# Substitutions in an antibody Fv against ribosomal protein eL22

The target is large ribosomal subunit protein eL22, from Euteleostomi.

Target sequence (residues named without a prefix): MKQVLKFTLDCTHPVEDGIMDAANFEQFLQERIKVNGKAGNLGGGVVTIERSKSKITVTSEVPFSKRYLKYLTKKYLKKNNLRDWLRVVANSKESYELRYFQINQDEEEEEEED

Starting Fv (heavy chain H: and light chain L:, each numbered sequentially): VH: DVQLQESGPSLVKPSQTLSLTCSVTGDVIKIYPLSWIRKFPGNRLEYMGYVNIIDQKYYNPSLKSRISITRDTSKNQYYLDLNSVTTEDTATYYCANLYRGYWGQGTLVTVSA VL: DIVLTQSPATLSVTPGNSVSLSCRASQSIRDQLHWYQQKSHESPRLLIKFADERFSGIPSRFSGSGSGTDFTLSINSVETEDFGMYFCQQDYQQPRTFGGGTKLEIK

Predicted complex (target, then binder):
């Protein structure tokens, strides 16, 4: 019996607007997700990454936190100079979306509650 | 909604720069990324590049040394420059948003001595 | 670059009959395949997004299927207004590329 964790990141807005390349981001996740301290092979398949349209879903048969996905996403945004434009926002217990900054949005960069 | 219209010269001499303008009316936010696509004689389509809402550009590597895409947001105008043209650049040129399905009517540019 | 191969190059059909147009990608592009129609003297018209999502305002006789490398555009009960060129287009990987087209013509 396995417990399967599934987290989705909705990249629709930045991908539609051409500021983010979904395939490039998926590849970044494949290269950076560590399983037992090793990156680059997704633990031999215990973690899978799927992309449908502009949504990326990470499915894991091993411990994998929602916050780890947020962390990696923030690293990607920083690497690609998108941190000034996009925030990683939780929109459910199992999902994030990328939203543009808005005037009067929270100036804190503290954790969102899960 | 939004409308796109290409304009510019219909005849350009070899070695010159092809310069086109895409004029946008309506809900301009919906045209991003604004792409340039060309259709050669014989119905072959080639994606040329885009400019996005934060002024980042992408250029097809096949054109990268010759192409420039720029914009003037105060006029809602978007520009294509293609340097050092040859007769092989003869095509109908379109500006478009591929995802939302907005296309201009196209403008035929002939490169001829 | 990802090559999209469309077949057949020309497809002749009697109005009222159904047809299928093929697009094959040189590598997996998952569901990132879109279909366009272009009639003579018109701009391309988006028909299908993401392999199977009919675009707004497109008649239900148009449908798309496939994933990975093999994709199909189906037209049930072809109407006279459907004749023209059909192109597939991928945006899985830059540069975006188009197929060579299928001409749908009256038999």
């Amino acid at each position: 019996m396995k417990q399967v964790l599934k987290f989705t990141l909705d990249c629709t807005h930045p991908v539609e607007d051409g500021i983010m390349d979904a395939a490039n981001f998926e590849q970044f996740l494949q290269e950076r997700i560590k399983v037992n301290g090793k990156a680059g092979n997704l633990g031999g398949g215990v973690v899978t990454i799927e992309r449908s349209k502009s949504k990326i879903t990470v499915t894991s048969e091993v411990p994998f936190s929602k916050r780890y996905l947020k962390y990696l996403t923030k690293k990607y945004l920083k690497k690609n100079n998108l941190r000034d434009w996009l925030r990683v926002v939780a929109n459910s217990k199992e999902s994030y979306e990328l939203r543009y900054f808005q005037i009067n949005q929270d100036e804190e960069e503290e954790e969102e509650e899960d | 909604d939004v409308q796109l219209q290409e304009s510019g010269p219909s005849l350009v001499k070899p070695s010159q720069t092809l310069s086109l303008t895409c004029s946008v009316t309506g809900d301009v936010i919906k045209i991003y990324p604004l792409s340039w696509i060309r259709k050669f004689p014989g119905n072959r389509l080639e994606y040329m590049g885009y400019v996005n809402i934060i002024d980042q550009k992408y250029y097809n590597p096949s054109l990268k040394s010759r192409i420039s895409i720029t914009r003037d947001t105060s006029k809602n105008q978007y520009y294509l420059d293609l340097n050092s043209v040859t007769t092989e650049d003869t095509a109908t040129y379109y500006c478009a948003n591929l995802y939302r399905g907005y296309w201009g009517q196209g403008t035929l540019v002939t490169v001829s001595a | 670059d990802i090559v999209l191969t469309q077949s057949p190059a020309t497809l002749s059909v009697t109005p009222g009959n159904s047809v299928s147009l093929s697009c094959r990608a040189s590598q997996s592009i998952r569901d990132q395949l879109h279909w366009y129609q272009q009639k003579s003297h018109e701009s391309p018209r988006l028909l299908i997004k993401f392999a199977d999502e009919r675009f707004s305002g497109i008649p239900s006789r148009f449908s798309g299927s496939g994933s990975g490398t093999d994709f199909t555009l189906s037209i049930n009960s072809v109407e006279t207004e459907d004749f023209g060129m059909y192109f597939c287009q991928q945006d899985y990987q830059q540069p975006r590329t188009f197929g060579g087209g299928t001409k749908l013509e009256i038999k």

All structures here, and all gains, losses and ties in binding, are computed rather than measured.

## H:I54T + H:R100I + L:D31S

H:Ile54, in CDR-H2, packs against Ile19 and Trp85. H:Arg100, in CDR-H3, forms salt bridges with Glu16 and Asp17, and L:Asp31, in CDR-L1, hydrogen-bonds to Ser52 and the Lys53 backbone.

With these substitutions, predicted affinity falls sharply, and no reliable complex emerges. Hydrophobic packing and charge pairing may both suffer, but their effects cannot be separated.

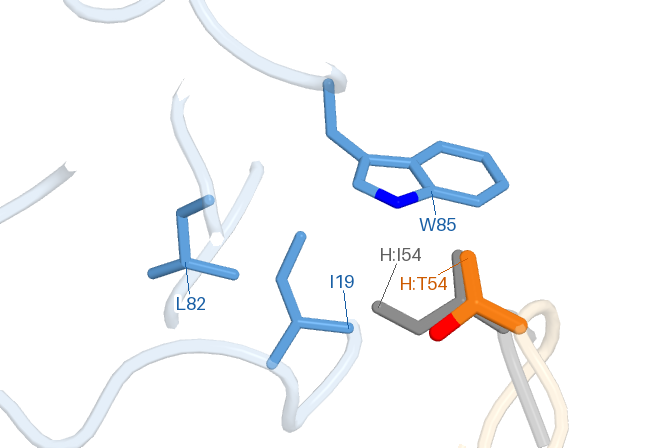
H:I54T overlaid on the parent pose near Ile19, Leu82 and Trp85, with the old side chain gray, the new one orange and target residues blue. Each close-up shows one of several predicted models, with close polar atoms joined by dashes; the description keeps to bonds found in a majority of the models.

## H:N52Y + H:Q56F + L:R30K + L:Q32Y

In CDR-H2, H:Asn52 hydrogen-bonds to the Gly18 backbone and H:Gln56 grazes Ile19. In CDR-L1, L:Arg30 pairs with Glu26, while L:Gln32 hydrogen-bonds to Arg51 and the Lys53 backbone.

This variant is expected to bind far less strongly, and its placement is uncertain. Aromatic rings may be too bulky where amides lay against the target.

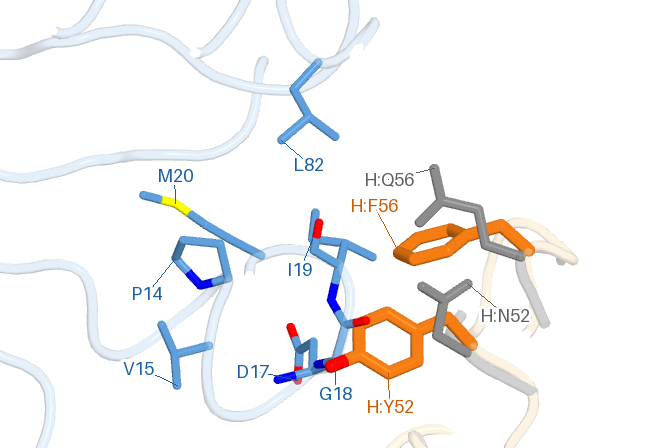
H:N52Y and H:Q56F overlaid on the parent pose around Asp17, Gly18 and Ile19.

## H:Y99L + L:R30Y + L:D31S + L:Y92R

H:Tyr99, in CDR-H3, hydrogen-bonds to Glu16, and L:Tyr92, in CDR-L3, rests against Arg51. L:Arg30 and L:Asp31 hold Glu26 and Ser52, respectively.

Modelled binding is much weaker than for the parent sequence, with no dependable pose. Besides removing polar partners, the set puts a positive charge beside Arg51, which could repel it.

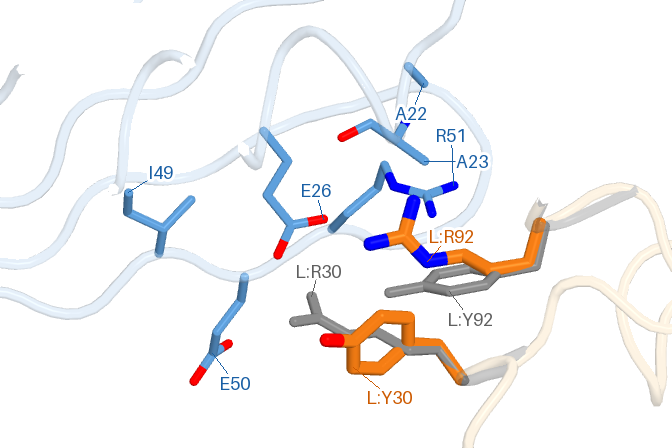
L:R30Y and L:Y92R overlaid on the parent pose near Glu26 and Arg51.

## H:Q56Y

H:Gln56 sits at the interface rim, only brushing Ile19.

When tyrosine takes its place, predicted affinity drops steeply and the complex becomes uncertain. So light a contact does not explain the loss. Together with the earlier phenylalanine variant, it suggests that this position accommodates aromatic rings poorly.

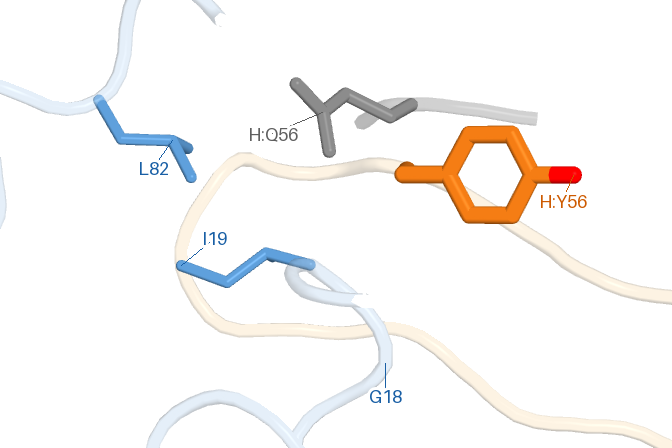
H:Q56Y beside Gly18, Ile19 and Leu82.

## H:P33K + L:F50D + L:E53D

H:Pro33, in CDR-H1, packs on Asp17 and Gly18. In CDR-L2, L:Phe50 lies against Lys53 and L:Glu53 forms a salt bridge with it.

The edited binder is predicted to bind far less strongly and has no settled orientation. Aspartates complement lysine's charge, but may lack the reach and nonpolar surface to cradle its long side chain.

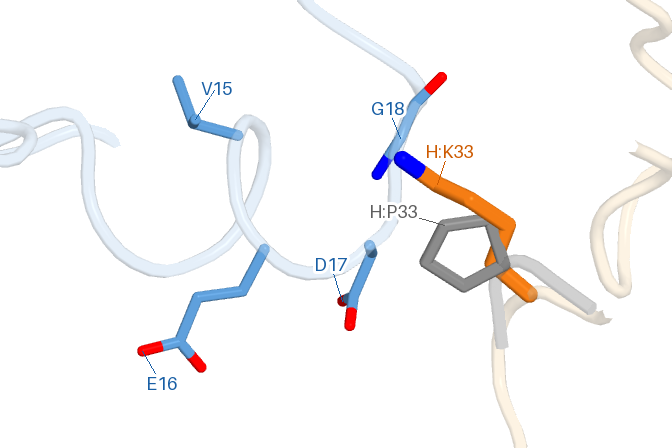
H:P33K overlaid on the parent pose near Glu16, Asp17 and Gly18.

## H:Y32K + H:I53F + L:R30S

H:Tyr32, in CDR-H1, skims Glu16 and Asp17, and H:Ile53, in CDR-H2, skims Asp17 and Ile19. L:Arg30 makes its salt bridge with Glu26.

This variant is computed to bind more strongly and becomes the parent sequence. H:Lys32 packs on Asp17, H:Phe53 covers Ile19 and Trp85, and L:Ser30 hydrogen-bonds to the Arg51 backbone. Lys53 gains salt bridges from L:Asp31 and L:Asp52 and a backbone hydrogen bond with L:Phe50, while H:Arg100 releases Glu16. Better hydrophobic burial and a closer light-chain fit plausibly outweigh the lost ion pairs, though no one substitution can be credited.

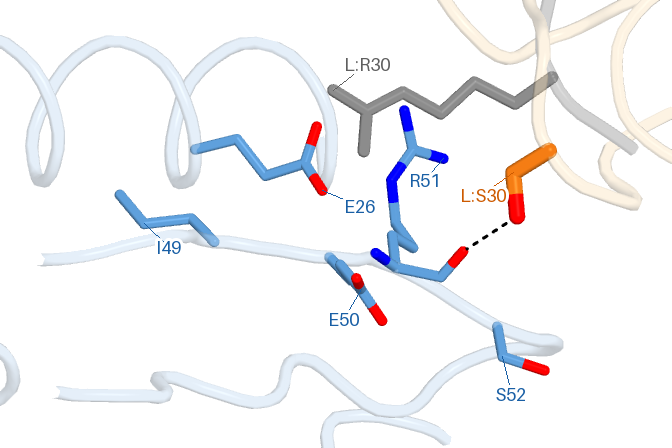
L:R30S near Glu26, Arg51 and Ser52.

## H:P33K + H:R100H + L:F50Q

H:Pro33 now packs on Gly18, H:Arg100 pairs with Asp17, and L:Phe50 lies along Lys53.

With these substitutions, predicted affinity falls. H:Lys33 hydrogen-bonds to the Glu16 backbone and L:Gln50 keeps the Lys53 contacts, but H:His100 makes no lasting contact. H:Phe53 leaves Ile19, hydrogen bonds to Glu16 and Arg51 disappear elsewhere, and L:Asp91 approaches the like-charged Glu16. The new bond seems not to repay this wider disturbance.

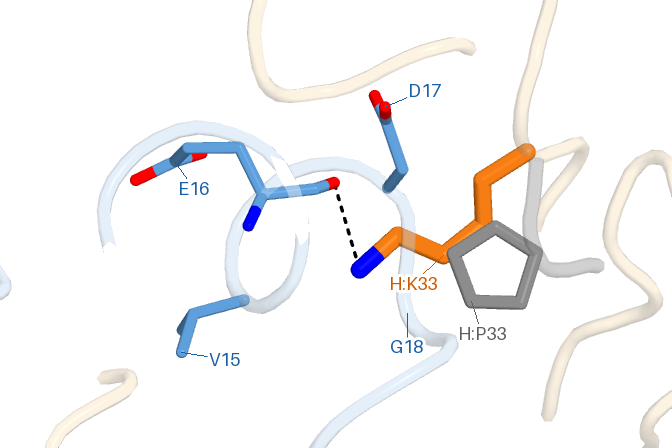
H:P33K beside Glu16, Asp17 and Gly18.

## L:Q32N

L:Gln32 packs on Arg51 and hydrogen-bonds to both it and the Lys53 backbone.

Shortened by a methylene group here, the binder is expected to bind more strongly, and L:Q32N is carried forward. L:Asn32 keeps only the Lys53 backbone bond. The L:Asp31 salt bridge and L:Phe50 backbone bond to Lys53 also go, so the contacts do not explain the gain. A shorter amide may simply fit with less strain.

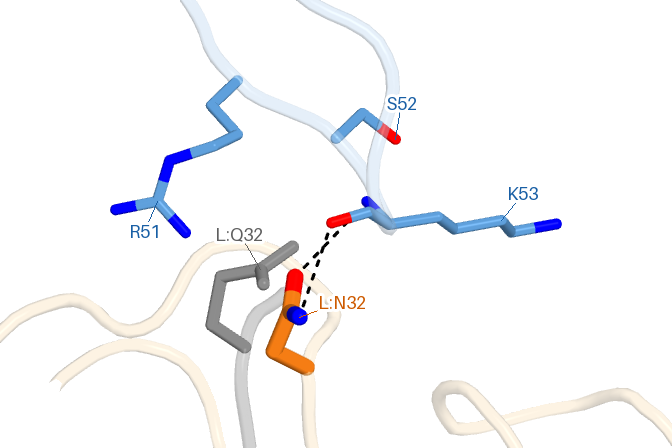
L:Q32N beside Arg51, Ser52 and Lys53.

## H:K32H + L:D31Y + L:F50L + L:E53I

H:Lys32 pairs with Asp17 in this parent. L:Asp31, L:Phe50 and L:Glu53 surround Lys53, offering a backbone hydrogen bond, packing and a salt bridge, respectively.

Modelled binding is far weaker than the parent's, and the variant cannot be placed reliably. Stripping acidic groups from around a lysine is a likely contributor.

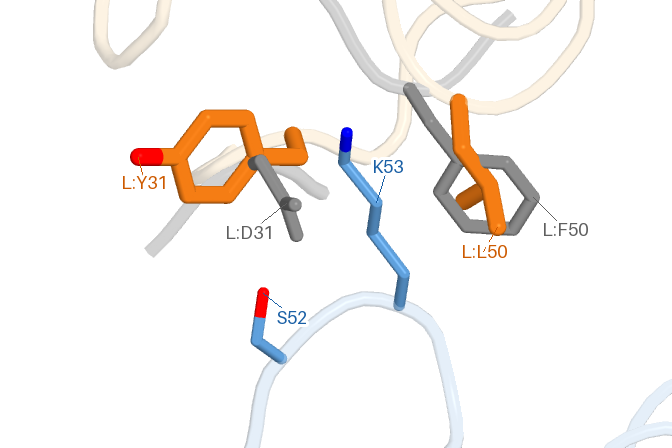
L:D31Y and L:F50L near Ser52 and Lys53.

## H:I29S + H:P33V + L:D52S + L:R96F

H:Pro33 packs on Asp17 and Gly18, and L:Asp52, in CDR-L2, grazes Lys53. H:Ile29, in CDR-H1, and L:Arg96, in CDR-L3, have no persistent target contact.

With this set, predicted affinity rises, giving a new parent sequence. H:Val33 packs where proline did, the other new residues stay clear of the target, and H:Phe53 loses touch with Asp17. Contacts do not account for the improvement, which might come from altered loop shape.

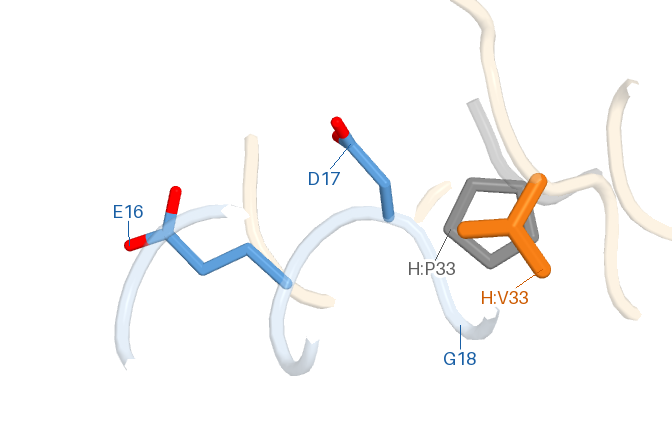
H:P33V against Glu16, Asp17 and Gly18.

## H:R100K

By this stage, H:Arg100 has no stable partner on the target.

With lysine here, the binder is expected to bind about as strongly, so the parent is retained. H:Lys100 is likewise unengaged, although L:Asp31 regains its salt bridge with Lys53. Exchanging unpaired positive side chains apparently matters little.

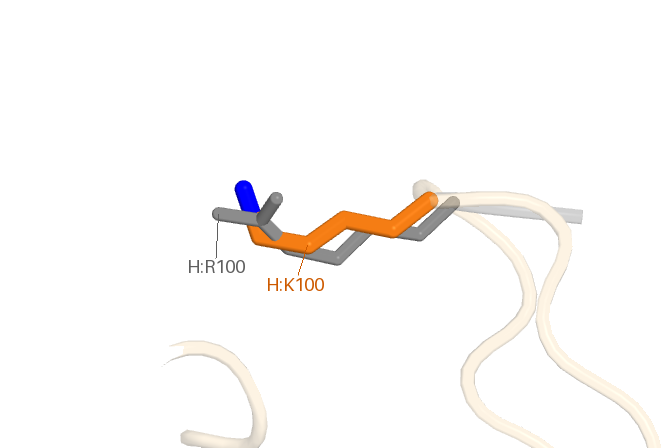
H:R100K, with no target residue near enough to draw.

## L:S30E + L:E53Q + L:Y92D

L:Ser30 hydrogen-bonds to the Arg51 backbone, L:Tyr92 packs on Arg51 and makes a backbone hydrogen bond with it, and L:Glu53 pairs with Lys53.

Computed binding is much weaker than the parent's, with no trustworthy pose. The new acids could be repelled by nearby Glu26, and glutamine cannot preserve the salt bridge.

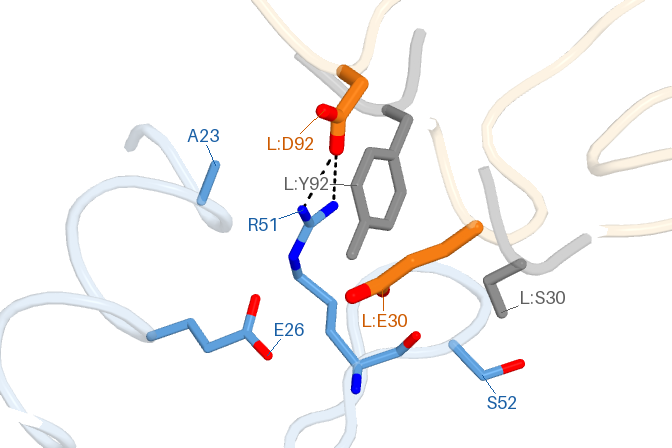
L:Y92D and L:S30E near Glu26, Arg51 and Ser52.

## L:Q94L

L:Gln94, in CDR-L3, makes no consistent contact with the target.

When leucine replaces it, predicted affinity holds about level, and the parent stays. L:Leu94 just reaches Asp21, while H:Tyr99 trades packing on Val15 for a hydrogen bond to Glu16. Leucine probably buries too little surface here to matter.

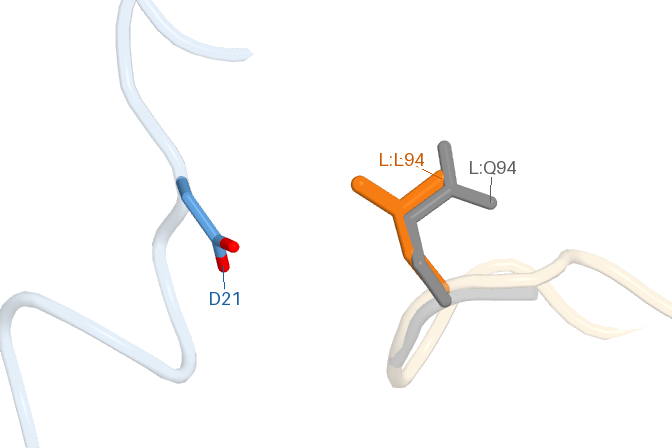
L:Q94L near Asp21.

## H:Y50W + H:Y99F + L:S30R + L:F50I

H:Tyr50, in CDR-H2, hydrogen-bonds to the Gly18 backbone, and H:Tyr99 packs on Val15 and Glu16. L:Ser30 holds the Arg51 backbone, and L:Phe50 flanks Lys53.

This variant is predicted to bind far less strongly, and its docking is unresolved. The lost hydroxyl groups may matter, as tryptophan and arginine are unlikely to reproduce the geometry of those backbone bonds.

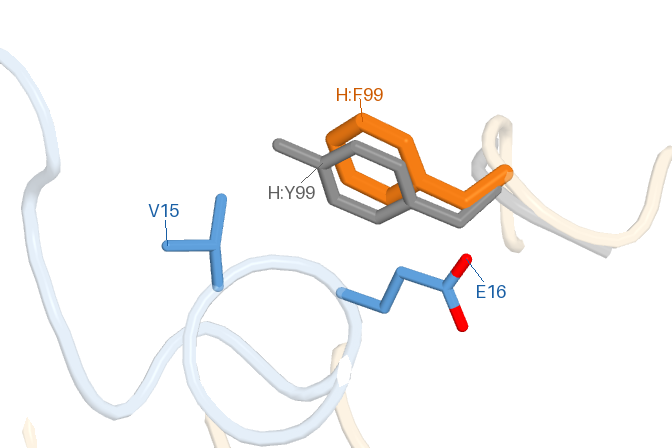
H:Y99F overlaid on the parent pose beside Val15 and Glu16.

## H:V28T + H:K32R + H:V33P + L:S30R

In CDR-H1, H:Val28 stays off the target, H:Lys32 packs on Asp17, and H:Val33 on Asp17 and Gly18. L:Ser30 bonds to the Arg51 backbone.

Modelled binding falls far below the parent's. H:Thr28 remains unengaged, H:Pro33 packs as valine did, and H:Arg32 and L:Arg30 form salt bridges with Asp17 and Glu26. However, L:Arg30 also presses against the like-charged Arg51, and L:Asn32 loses its hold on Lys53. The added ion pairs may thus come at the expense of light-chain fit.

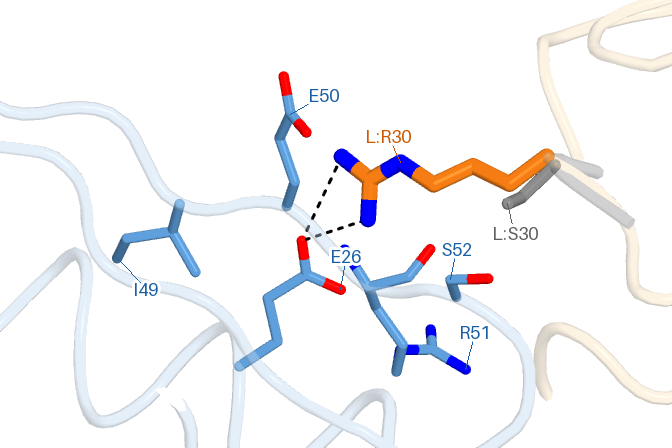
L:S30R near Glu26, Glu50 and Arg51.

## H:V33F + H:Y50T + H:Y99L + L:F50S

H:Val33 and H:Tyr50 meet Gly18, H:Tyr99 covers Val15 and Glu16, and L:Phe50 packs on Lys53.

With these substitutions, predicted affinity drops steeply, leaving no credible pose. Phenylalanine may crowd Gly18, while the smaller residues may leave gaps where rings lay.

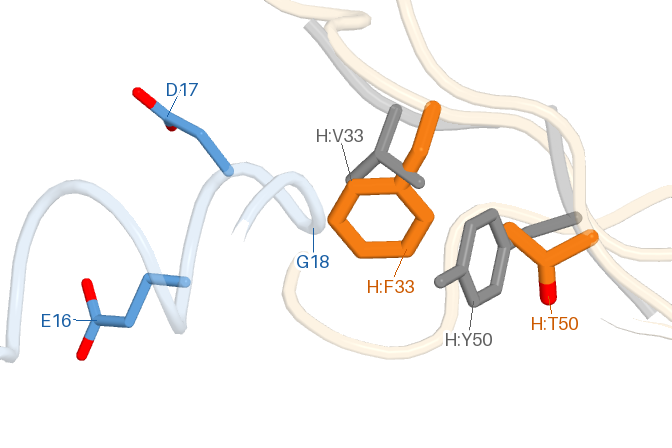
H:V33F and H:Y50T near Glu16, Asp17 and Gly18.

## H:K32R + H:V33P + H:F53I + L:S30R

H:Phe53 now packs on Ile19, Trp85 and Tyr100. H:Lys32 and H:Val33 touch Asp17, and L:Ser30 bonds to the Arg51 backbone.

This variant is expected to bind far less strongly and lacks a well-defined complex. Isoleucine probably covers less of the hydrophobic patch, but the other substitutions already appeared together in a large predicted loss, so H:F53I cannot be singled out.

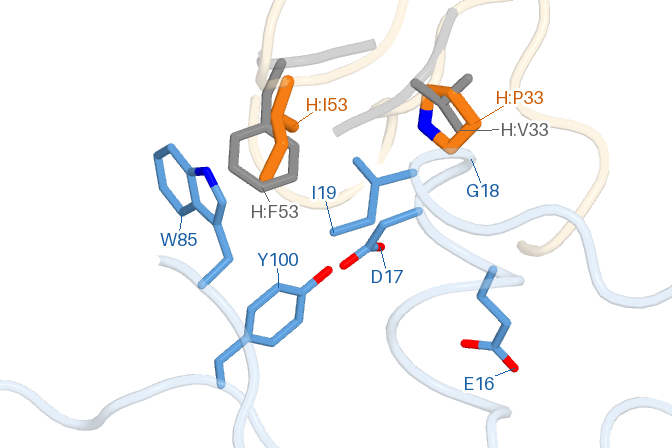
H:F53I and H:V33P overlaid on the parent pose near Gly18, Ile19, Trp85 and Tyr100.

## H:K32I + L:E53D + L:Y92E

H:Lys32 lies against Asp17, L:Glu53 pairs with Lys53, and L:Tyr92 packs on Arg51.

Computed binding is far weaker than the parent's, and the arrangement is uncertain. As with L:Y92D, an acid may be a poor replacement for the ring against Arg51, though the accompanying changes could equally be responsible.

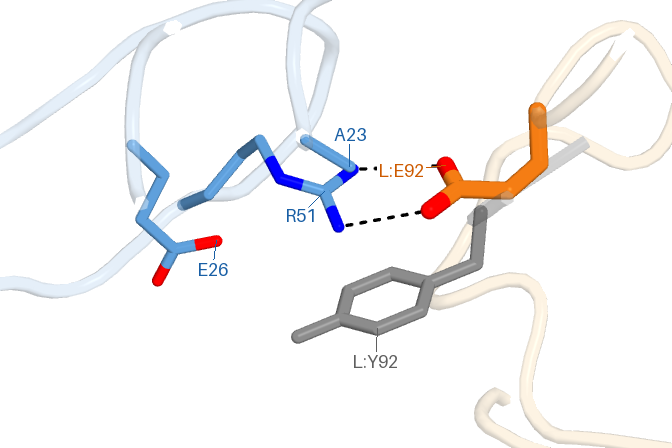
L:Y92E near Ala23, Glu26 and Arg51.

## What the predictions favor

The best design carries H:I29S + H:Y32K + H:P33V + H:I53F + L:R30S + L:Q32N + L:D52S + L:R96F. It is predicted to bind far more strongly than the starting Fv, through a confidently modelled interface.

Final sequence: VH: DVQLQESGPSLVKPSQTLSLTCSVTGDVSKIKVLSWIRKFPGNRLEYMGYVNFIDQKYYNPSLKSRISITRDTSKNQYYLDLNSVTTEDTATYYCANLYRGYWGQGTLVTVSA VL: DIVLTQSPATLSVTPGNSVSLSCRASQSISDNLHWYQQKSHESPRLLIKFASERFSGIPSRFSGSGSGTDFTLSINSVETEDFGMYFCQQDYQQPFTFGGGTKLEIK

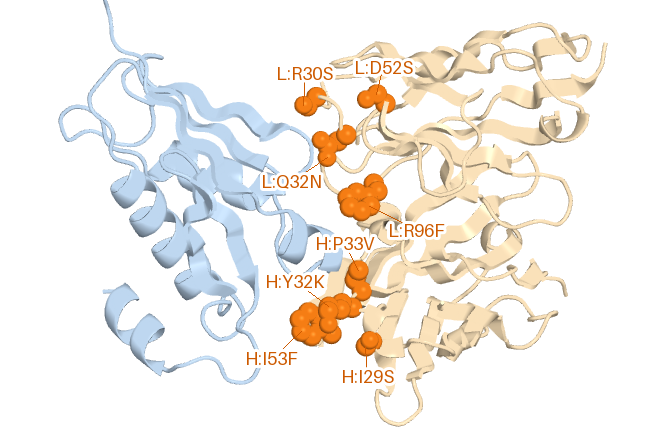
The final complex, with the target pale blue, the binder pale orange and side chains that differ from the start as orange spheres.

On the heavy chain, the predictions favor hydrophobic side chains, H:Phe53 and H:Ile54, over the patch formed by Ile19, Trp85 and Tyr100. The exposed Gly18 backbone suits hydrogen-bond donors, H:Tyr50 and H:Asn52, with compact H:Val33 alongside. Positively charged H:Lys32 and aromatic H:Tyr99 cover the helical stretch from Val15 to Asp17.

On the light chain, they favor small polar residues, L:Ser30, L:Asp31 and L:Asn32, that hydrogen-bond along the segment from Arg51 to Lys53. The rings of L:Tyr92 and L:Phe50 pack against those two basic side chains, and L:Glu53 supplies a countercharge for Lys53.

The predictions disfavor tyrosine in place of H:Gln56. Less certainly, since the evidence comes from combined substitutions, they disfavor returning arginine to L:30, putting a charge at L:92, or removing the acids and ring around Lys53. Close packing and backbone hydrogen bonds appear to serve this target better than extra salt bridges.